Student: The target is a cyclase family protein from Candidatus Scalindua sp.

Target sequence: MNVVVFGGSGFFDSHVADSNHTGTHIAALRHFSESGRTICEYSLDELIFKKPFLMDCPKGLEEAIEINDLTALSDLTDPDMLLIRTGFLKCRNQETYTYGHKNPYLSPNAARWIRDKFPYIKAIGIDCISISSYANREMGRKTHRVLLKEDGFKGLSVLIIEDLYIPYEISKLDELMVSSIYIEGIDSARCTVIGVVK

Starting binder: GQRVYIIRAGAPLDTSKLSPELKELVKEAKKMSNEELFKVLTEINKLYEKDPDNKLIKQMIQVVGNEIGMSVPVNKYKDGDIEIIVYNN

The two are predicted to dock like this:
Amino acid sequence: MNVVVFGGSGFFDSHVADSNHTGTHIAALRHFSESGRTICEYSLDELIFKKPFLMDCPKGLEEAIEINDLTALSDLTDPDMLLIRTGFLKCRNQETYTYGHKNPYLSPNAARWIRDKFPYIKAIGIDCISISSYANREMGRKTHRVLLKEDGFKGLSVLIIEDLYIPYEISKLDELMVSSIYIEGIDSARCTVIGVVK
Amino acid sequence: GQRVYIIRAGAPLDTSKLSPELKELVKEAKKMSNEELFKVLTEINKLYEKDPDNKLIKQMIQVVGNEIGMSVPVNKYKDGDIEIIVYNN
Repeated sequence: MNVVVFGGSGFFDSHVADSNHTGTHIAALRHFSESGRTICEYSLDELIFKKPFLMDCPKGLEEAIEINDLTALSDLTDPDMLLIRTGFLKCRNQETYTYGHKNPYLSPNAARWIRDKFPYIKAIGIDCISISSYANREMGRKTHRVLLKEDGFKGLSVLIIEDLYIPYEISKLDELMVSSIYIEGIDSARCTVIGVVK
Repeated sequence: GQRVYIIRAGAPLDTSKLSPELKELVKEAKKMSNEELFKVLTEINKLYEKDPDNKLIKQMIQVVGNEIGMSVPVNKYKDGDIEIIVYNN
């Protein structure tokens, strides 16, 4: 069911429901919790990441990213953002059913491990339609809940950036900056991602 | 050294919570041609190199980068030590 509201005050997620390709977007805790912050409540300076880590993690259809895939994080000093490059975005335009339904995903256990061990990570970005399993939706929702929740961990809620193109000619990032549109009451928004390489 | 900016096309930036300096920058950036936007970002990068921890300079990058992401097709721009690369999807 699609709902379209016009009136000049904004637009609602109904356009997203009509398309499985909304572009690069960012999700905040309000997506899963009525009391959580929306993305529009984040200031620009909260969307600056000084220690982004770009991790190559090639995966096939519906394969999980597990703790064993993330061990390079243990060699880092207080990363504040993780970018996971699976290569799956290659399916986006010519294998749209595969891109939308058979994505690799971050397992809930790996998400908990990240939250437990890397309290300075404030955002995770991925080159998939979702960081969660589409094929197993109940398990997939756990990944988002673990990353976005405010309690049970020392670190802040982890923002989630999805549908992000990360070109392979980039081997590292020295800083990453995000800007987002204002849509009052919307739990996710399209965003611009700016990477810096020194 | 070279810098590479990865800019995805987005929607208009929310200006309601920006400082007066940043609101003015948004207004001016909307009037600029693509060439002017790349030149302005190049100048902001020079400030960033001198003071890389300066929050306002980084916010200026976010503002100008967002405008480039809204208006510029896939492109490369190079001026001395800076290279700006725009990606759309």

Tutor: Every structure and binding outcome we discuss is a computational prediction, not a measurement.

Student: What does V to I at position 4 of the binder do?

Tutor: It gives a better predicted binder, which becomes the running best. In the first strand, V4 grazes the target's G195 and V196, and I4 grazes I194 and G195. The benefit may be indirect, since the binder's Y5, I7 and A9 now pack against the target's V197, L164 and R190, respectively.

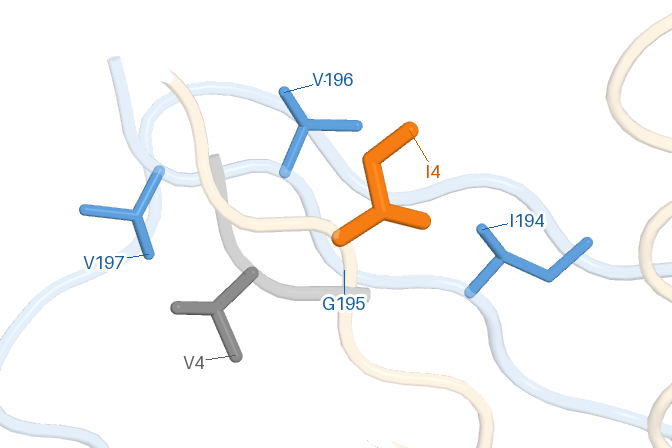
V to I at position 4 near target I194, G195, V196 and V197, with the old side chain gray, the new one orange and target residues blue, as in all close-ups. Dashes in these pictures mark polar contacts in a single prediction; a bond that most other predictions lack is treated as absent in the text.

Student: And K to I at position 55?

Tutor: This design is expected to be a stronger binder, so the mutation stays. K55, in the third helix, forms a salt bridge with the target's D45, which I55 only brushes. That bridge appears dispensable. The binder's Y5 gains packing on target E169 while its L13 loses S179, leaving the improvement without a clear explanation.

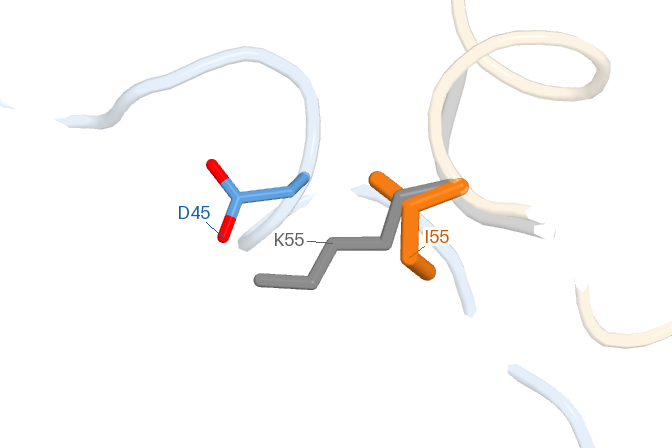
K to I at position 55, beside target D45.

Student: What about N to F at position 45 with N to T at position 66?

Tutor: The pair makes a better predicted binder and is carried forward. In the second helix, N45 has no steady target contact, whereas F45 packs on the target's V196. In the third, N66 hydrogen bonds to target S179 and T192, and T66 keeps only the S179 bond. Covering a valine with an aromatic ring plausibly helps, but neither mutation can take the credit alone.

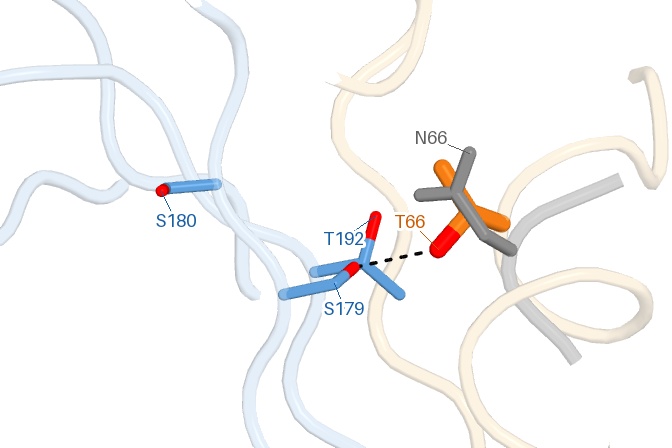
N to T at position 66, with target S179, S180 and T192.

Student: How does I to L at position 7 fare?

Tutor: Predicted binding is about the same, so the running best keeps I7. Both residues pack on the target's L164 and pair backbones with V193. Leucine adds packing on target P167 and V193, but extra contacts need not bring an advantage.

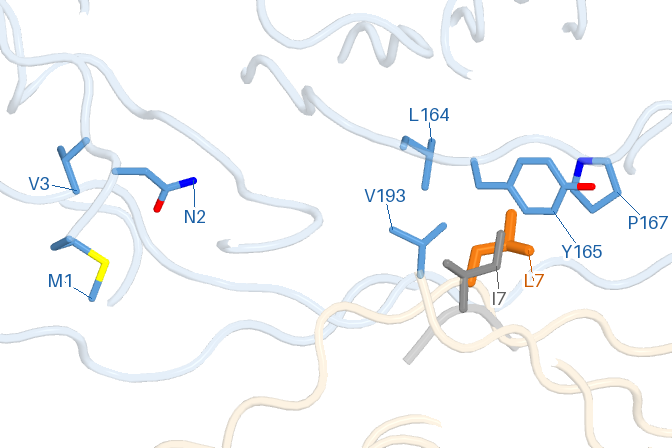
I to L at position 7, with target residues including L164, P167 and V193.

Student: Suppose we combine I to E at position 7 with Y to D at position 87.

Tutor: That is a poorer predicted binder, and both are dropped. The binder shifts, and E7 merely skims the target's R190, losing L164 and the backbone bond to V193. In the third strand, D87 keeps tyrosine's packing on target Y165 but loses P167 and the hydrogen bond to E169. Carboxylates probably suit these largely nonpolar contacts badly, though either mutation could be responsible.

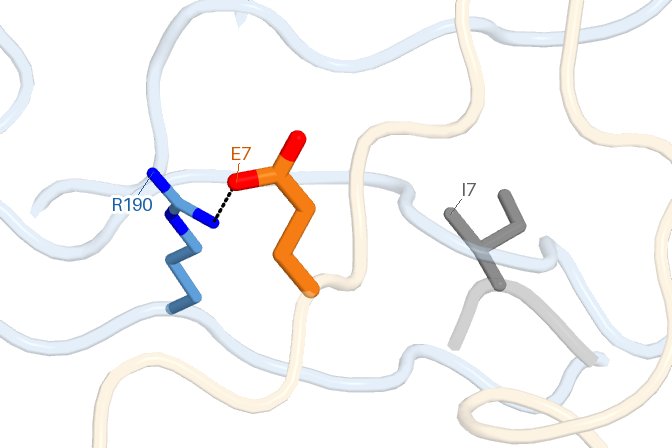
I to E at position 7 near target R190, with the old binder laid onto the new pose.

Student: And I to L at position 7 with N to S at position 75?

Tutor: This one is expected to be a stronger binder and becomes the running best. The pose shifts, and L7 adds the target's T24 while keeping L164 and V193. The binder's Y87 gains a hydrogen bond to the backbone of target Y165, and its N89 engages R92 and D163. Since leucine alone makes no real difference, S75 or the combination seems to matter. Neither residue at 75, in the second strand, steadily touches the target, so the effect is presumably indirect.

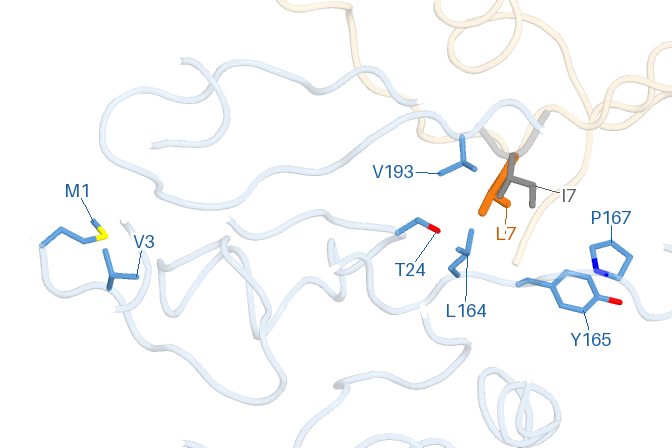
I to L at position 7, with target residues including T24, L164 and V193.

Student: What happens with D to G at position 14?

Tutor: We get a poorer predicted binder, so D14 stays. This loop residue packs on the target's Y182 and pairs backbones with S180, while G14 hardly touches either. Glycine removes the side chain and may leave the loop too flexible to hold the backbone bond.

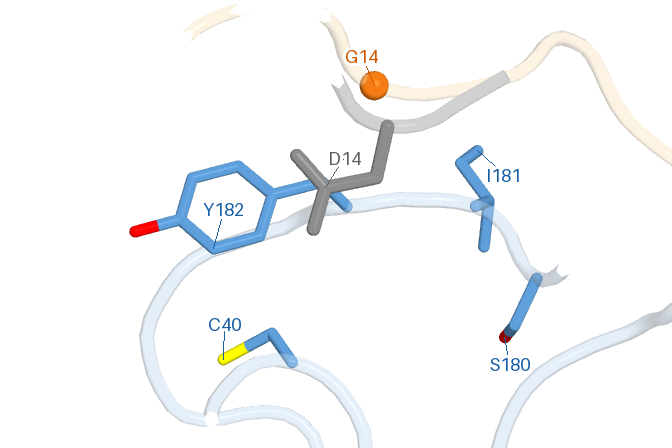
D to G at position 14, with target S180, I181 and Y182.

Student: What about I to F at position 6 with A to K at position 9?

Tutor: The design is expected to be a much weaker binder and is set aside. F6 keeps isoleucine's packing on the target's I194 and adds T192. In the adjoining loop, A9 packs on target T192 and hydrogen bonds to R190 through its backbone, and K9 loses both. The larger side chains may crowd this stretch, but their effects cannot be separated.

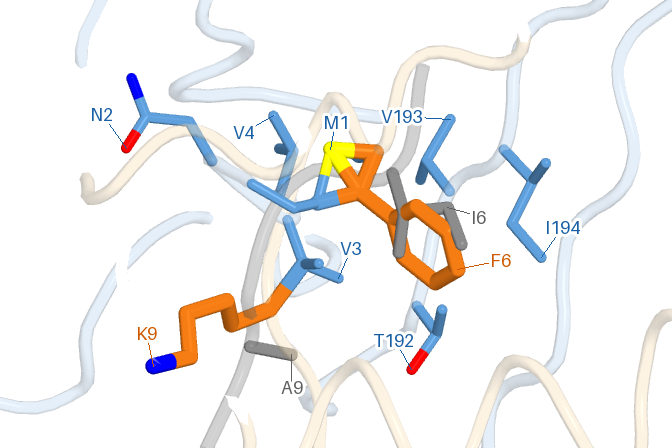
I to F at position 6 and A to K at position 9, with target residues including T192, V193 and I194.

Student: And L to Y at position 13 with K to R at position 17?

Tutor: Together they make a far poorer predicted binder, so neither is kept. Both original loop residues touch the target only lightly. Y13 packs on the target's Y182 and R17 hydrogen bonds to the backbone of C40, but the pose shifts and the binder's I6, L7 and A9 lose packing. The new contacts may come at the expense of the first strand's fit.

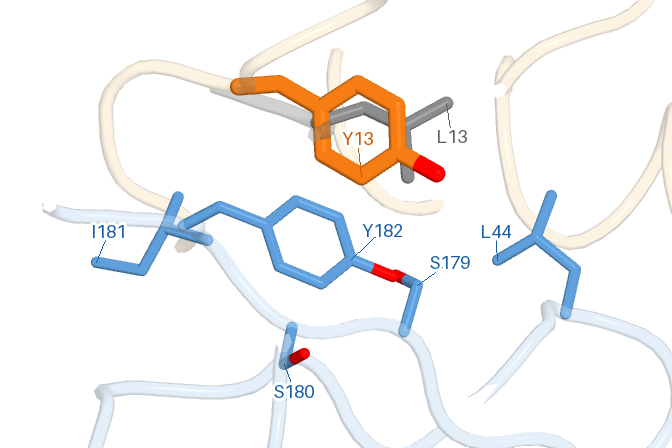
L to Y at position 13, with target residues including L44, S179 and Y182.

Student: How about L to V at position 7?

Tutor: Valine is expected to give a weaker binder, so L7 remains. V7 keeps the target's L164 and V193 but loses T24, and the binder's Y87 and N89 lose their bonds to the backbone of target Y165. Valine may be too short to fill this spot as leucine or isoleucine does.

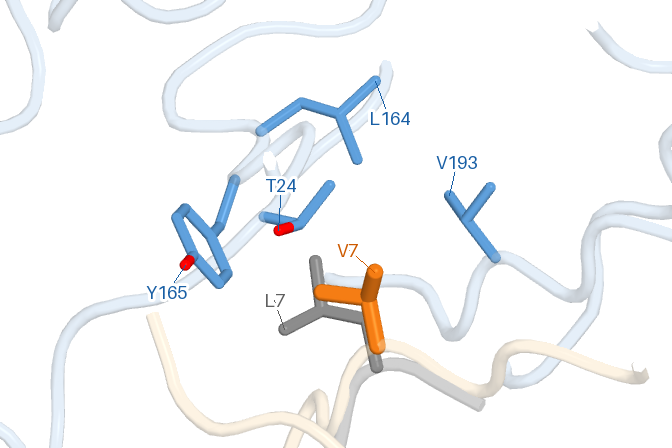
L to V at position 7, with target T24, L164, Y165 and V193.

Student: What does K to E at position 58 do?

Tutor: It yields a much poorer predicted binder and is discarded. From the third helix, K58 packs on the target's I48, E175 and M177 and forms a salt bridge with E175. E58 keeps I48 and bridges to target K50 instead. The new bridge apparently cannot replace lysine's long nonpolar stem and its pairing with E175.

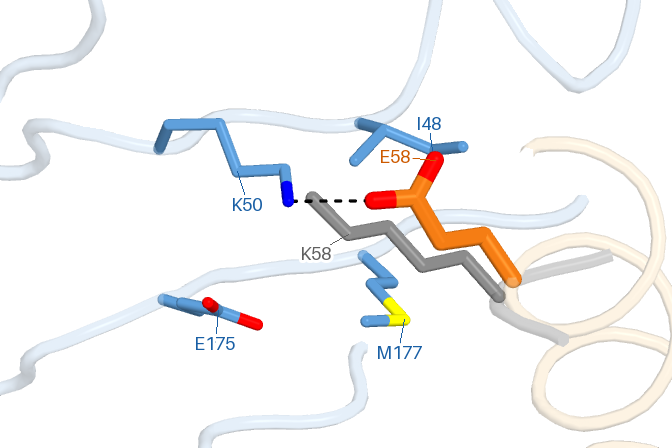
K to E at position 58, with target I48, K50, E175 and M177.

Student: And T to N at position 66 with P to G at position 73?

Tutor: Expect a far weaker binder, which leaves the running best unchanged. N66 hydrogen bonds to the target's T192 and packs on S179, replacing threonine's bond to S179. Neither residue at loop position 73 has a steady target contact. Losing proline's rigidity could unsettle the binder, but the pair does not isolate that effect.

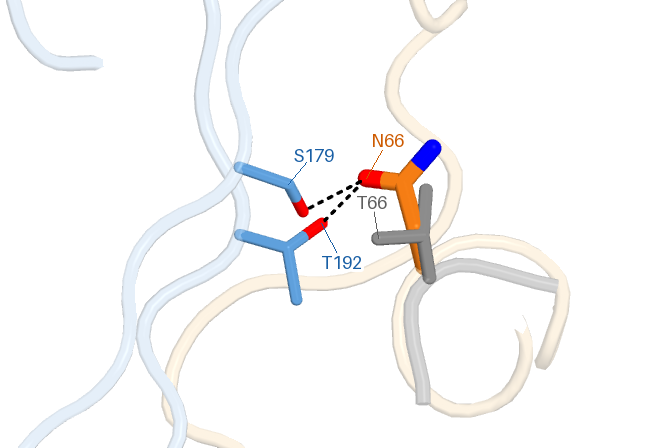
T to N at position 66, with target S179 and T192.

Student: What about N to K at position 89?

Tutor: This is a far poorer predicted binder, so N89 stays. At the binder's C-terminus, N89 hydrogen bonds to the target's T24, D163 and the backbone of Y165, and packs on R92. Lysine loses that network and puts a positive charge near R92. A compact amide, able to donate and accept hydrogen bonds, seems the better match.

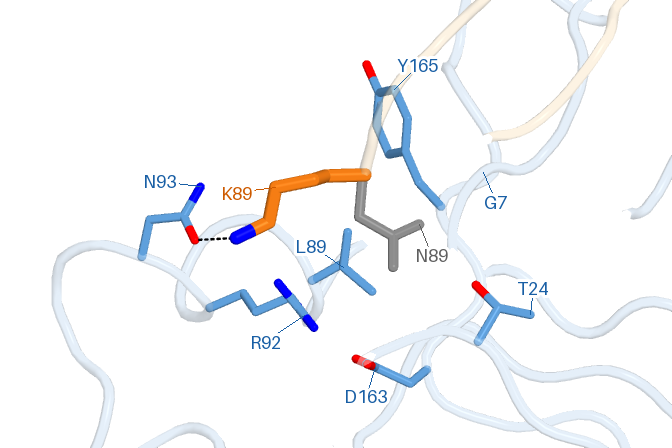
N to K at position 89, with target residues including T24, R92, D163 and Y165.

Student: And I to A at position 85?

Tutor: The result is expected to be a weaker binder and is not kept. I85, in the third strand, has no steady target contact, and A85 only grazes the target's V4. However, the binder's Y87 and N89 lose their backbone partner on target Y165, suggesting that isoleucine helps position this strand.

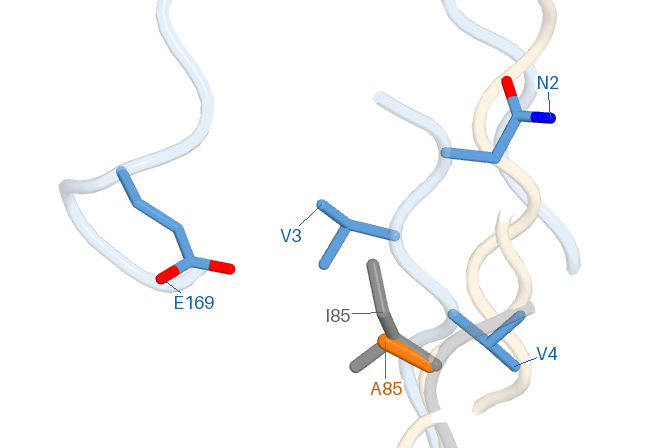
I to A at position 85, near target N2, V3, V4 and E169.

Student: How does I to M at position 6 turn out?

Tutor: It is a poorer predicted binder, so we retain I6. Isoleucine packs on the target's I194, whereas methionine finds no steady contact. The pose shifts, and the binder's R3 loses its backbone pairing with target V197. A side chain branched at the beta carbon may hold this strand in shape better.

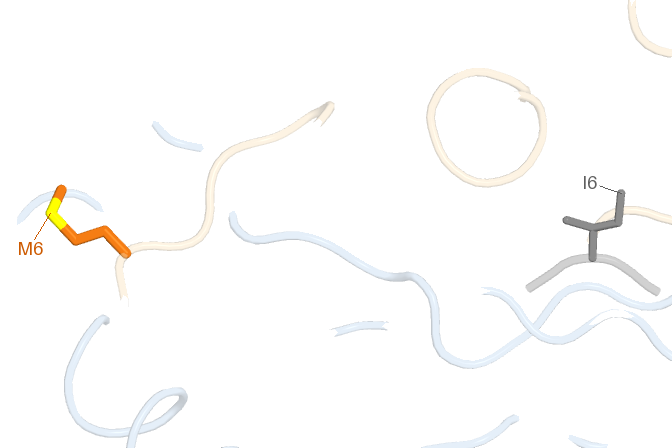
I to M at position 6, with the old binder laid onto the new pose and no target residue close enough to draw.

Student: What about K to Y at position 17?

Tutor: That design is expected to be a much weaker binder and is dropped. K17 brushes the target's C40 and E41, and Y17 packs on C40. Elsewhere, the binder's L7 loses target T24 and its A11 loses R190. The local contacts do not explain so large a decline.

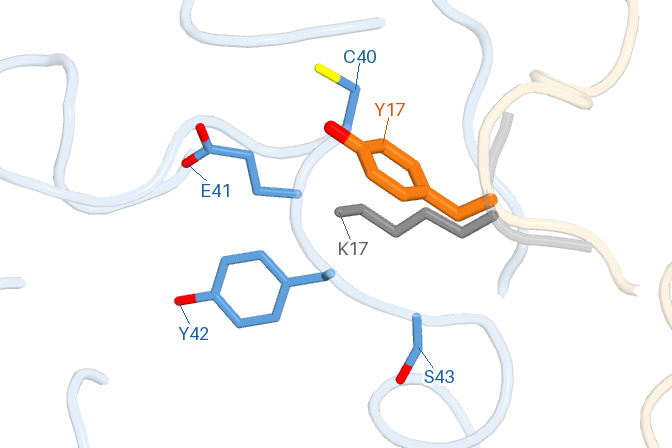
K to Y at position 17, with target C40, E41, Y42 and S43.

Student: And A to R at position 11 with L to K at position 13?

Tutor: They give a much poorer predicted binder, and neither goes forward. A11 packs on the target's I181 and R190, while R11 barely reaches I181. K13 trades leucine's light contacts for a glancing one with target Y182, and the pose shifts. Long, positive side chains may fit badly in this loop near target R190, though the blame cannot be divided.

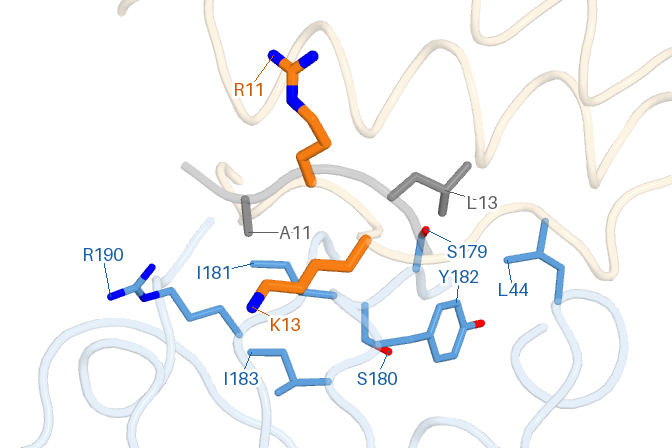
A to R at position 11 and L to K at position 13, with target residues including I181, Y182 and R190.

Student: What does A to I at position 9 do?

Tutor: It makes a poorer predicted binder, so A9 remains. I9 packs on the target's R190 but loses alanine's backbone hydrogen bond to it and the packing on T192. As with lysine here, extra bulk may keep the backbone from settling close.

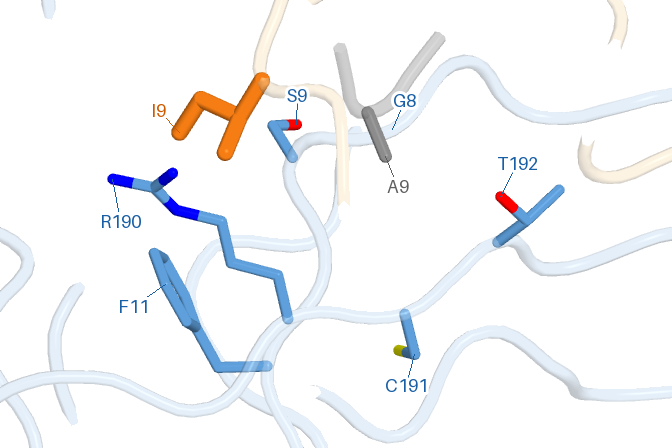
A to I at position 9, with target residues including R190, C191 and T192.

Student: Which design is best overall?

Tutor: The one carrying I4, L7, F45, I55, T66 and S75. It is a far better predicted binder than the start, and its interface is modelled with confidence.

Final binder: GQRIYILRAGAPLDTSKLSPELKELVKEAKKMSNEELFKVLTEIFKLYEKDPDNILIKQMIQVVGTEIGMSVPVSKYKDGDIEIIVYNN

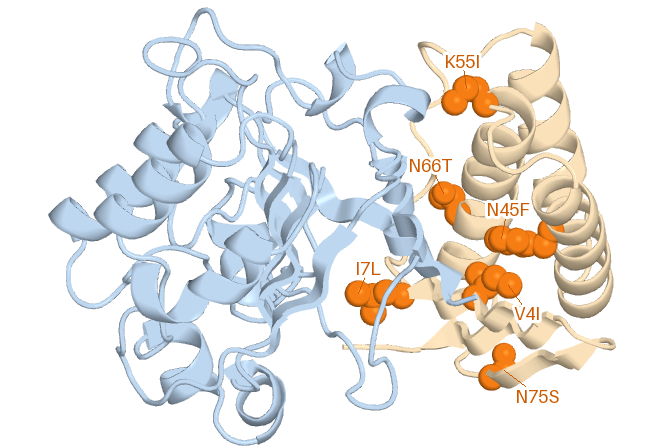
The final complex, with the target pale blue, the binder pale orange and side chains that differ from the start as orange spheres.

Student: So what does this target want from a binder?

Tutor: The predictions favor a strand whose R3, Y5 and L7 pair backbones with the target's V197, G195 and V193. They favor isoleucine at binder position 6 against target I194, and leucine or isoleucine at 7 against L164. In the following loop, they favor small residues at 9 and probably 11, near target R190, and D14 against Y182.

On the helices, the favored design sets F45 against target V196, pairs Y48 and a positive K58 with E175, packs I61 on M177, and uses polar Q62 and T66 to hydrogen bond to the backbone of V178 and to S179. At the C-terminus, it places aromatic Y87 on target Y165 and P167 and the amide of N89 by T24 and D163, apparently supported by the binder's I85.

The predictions argue against methionine at binder position 6, valine at 7, bulk at 9, glycine at 14, tyrosine at 17, glutamate at 58, alanine at 85 and lysine at 89. Less certainly, because they come from paired mutations, they also disfavor acids at 7 and 87 and long, positive side chains at 11 and 13.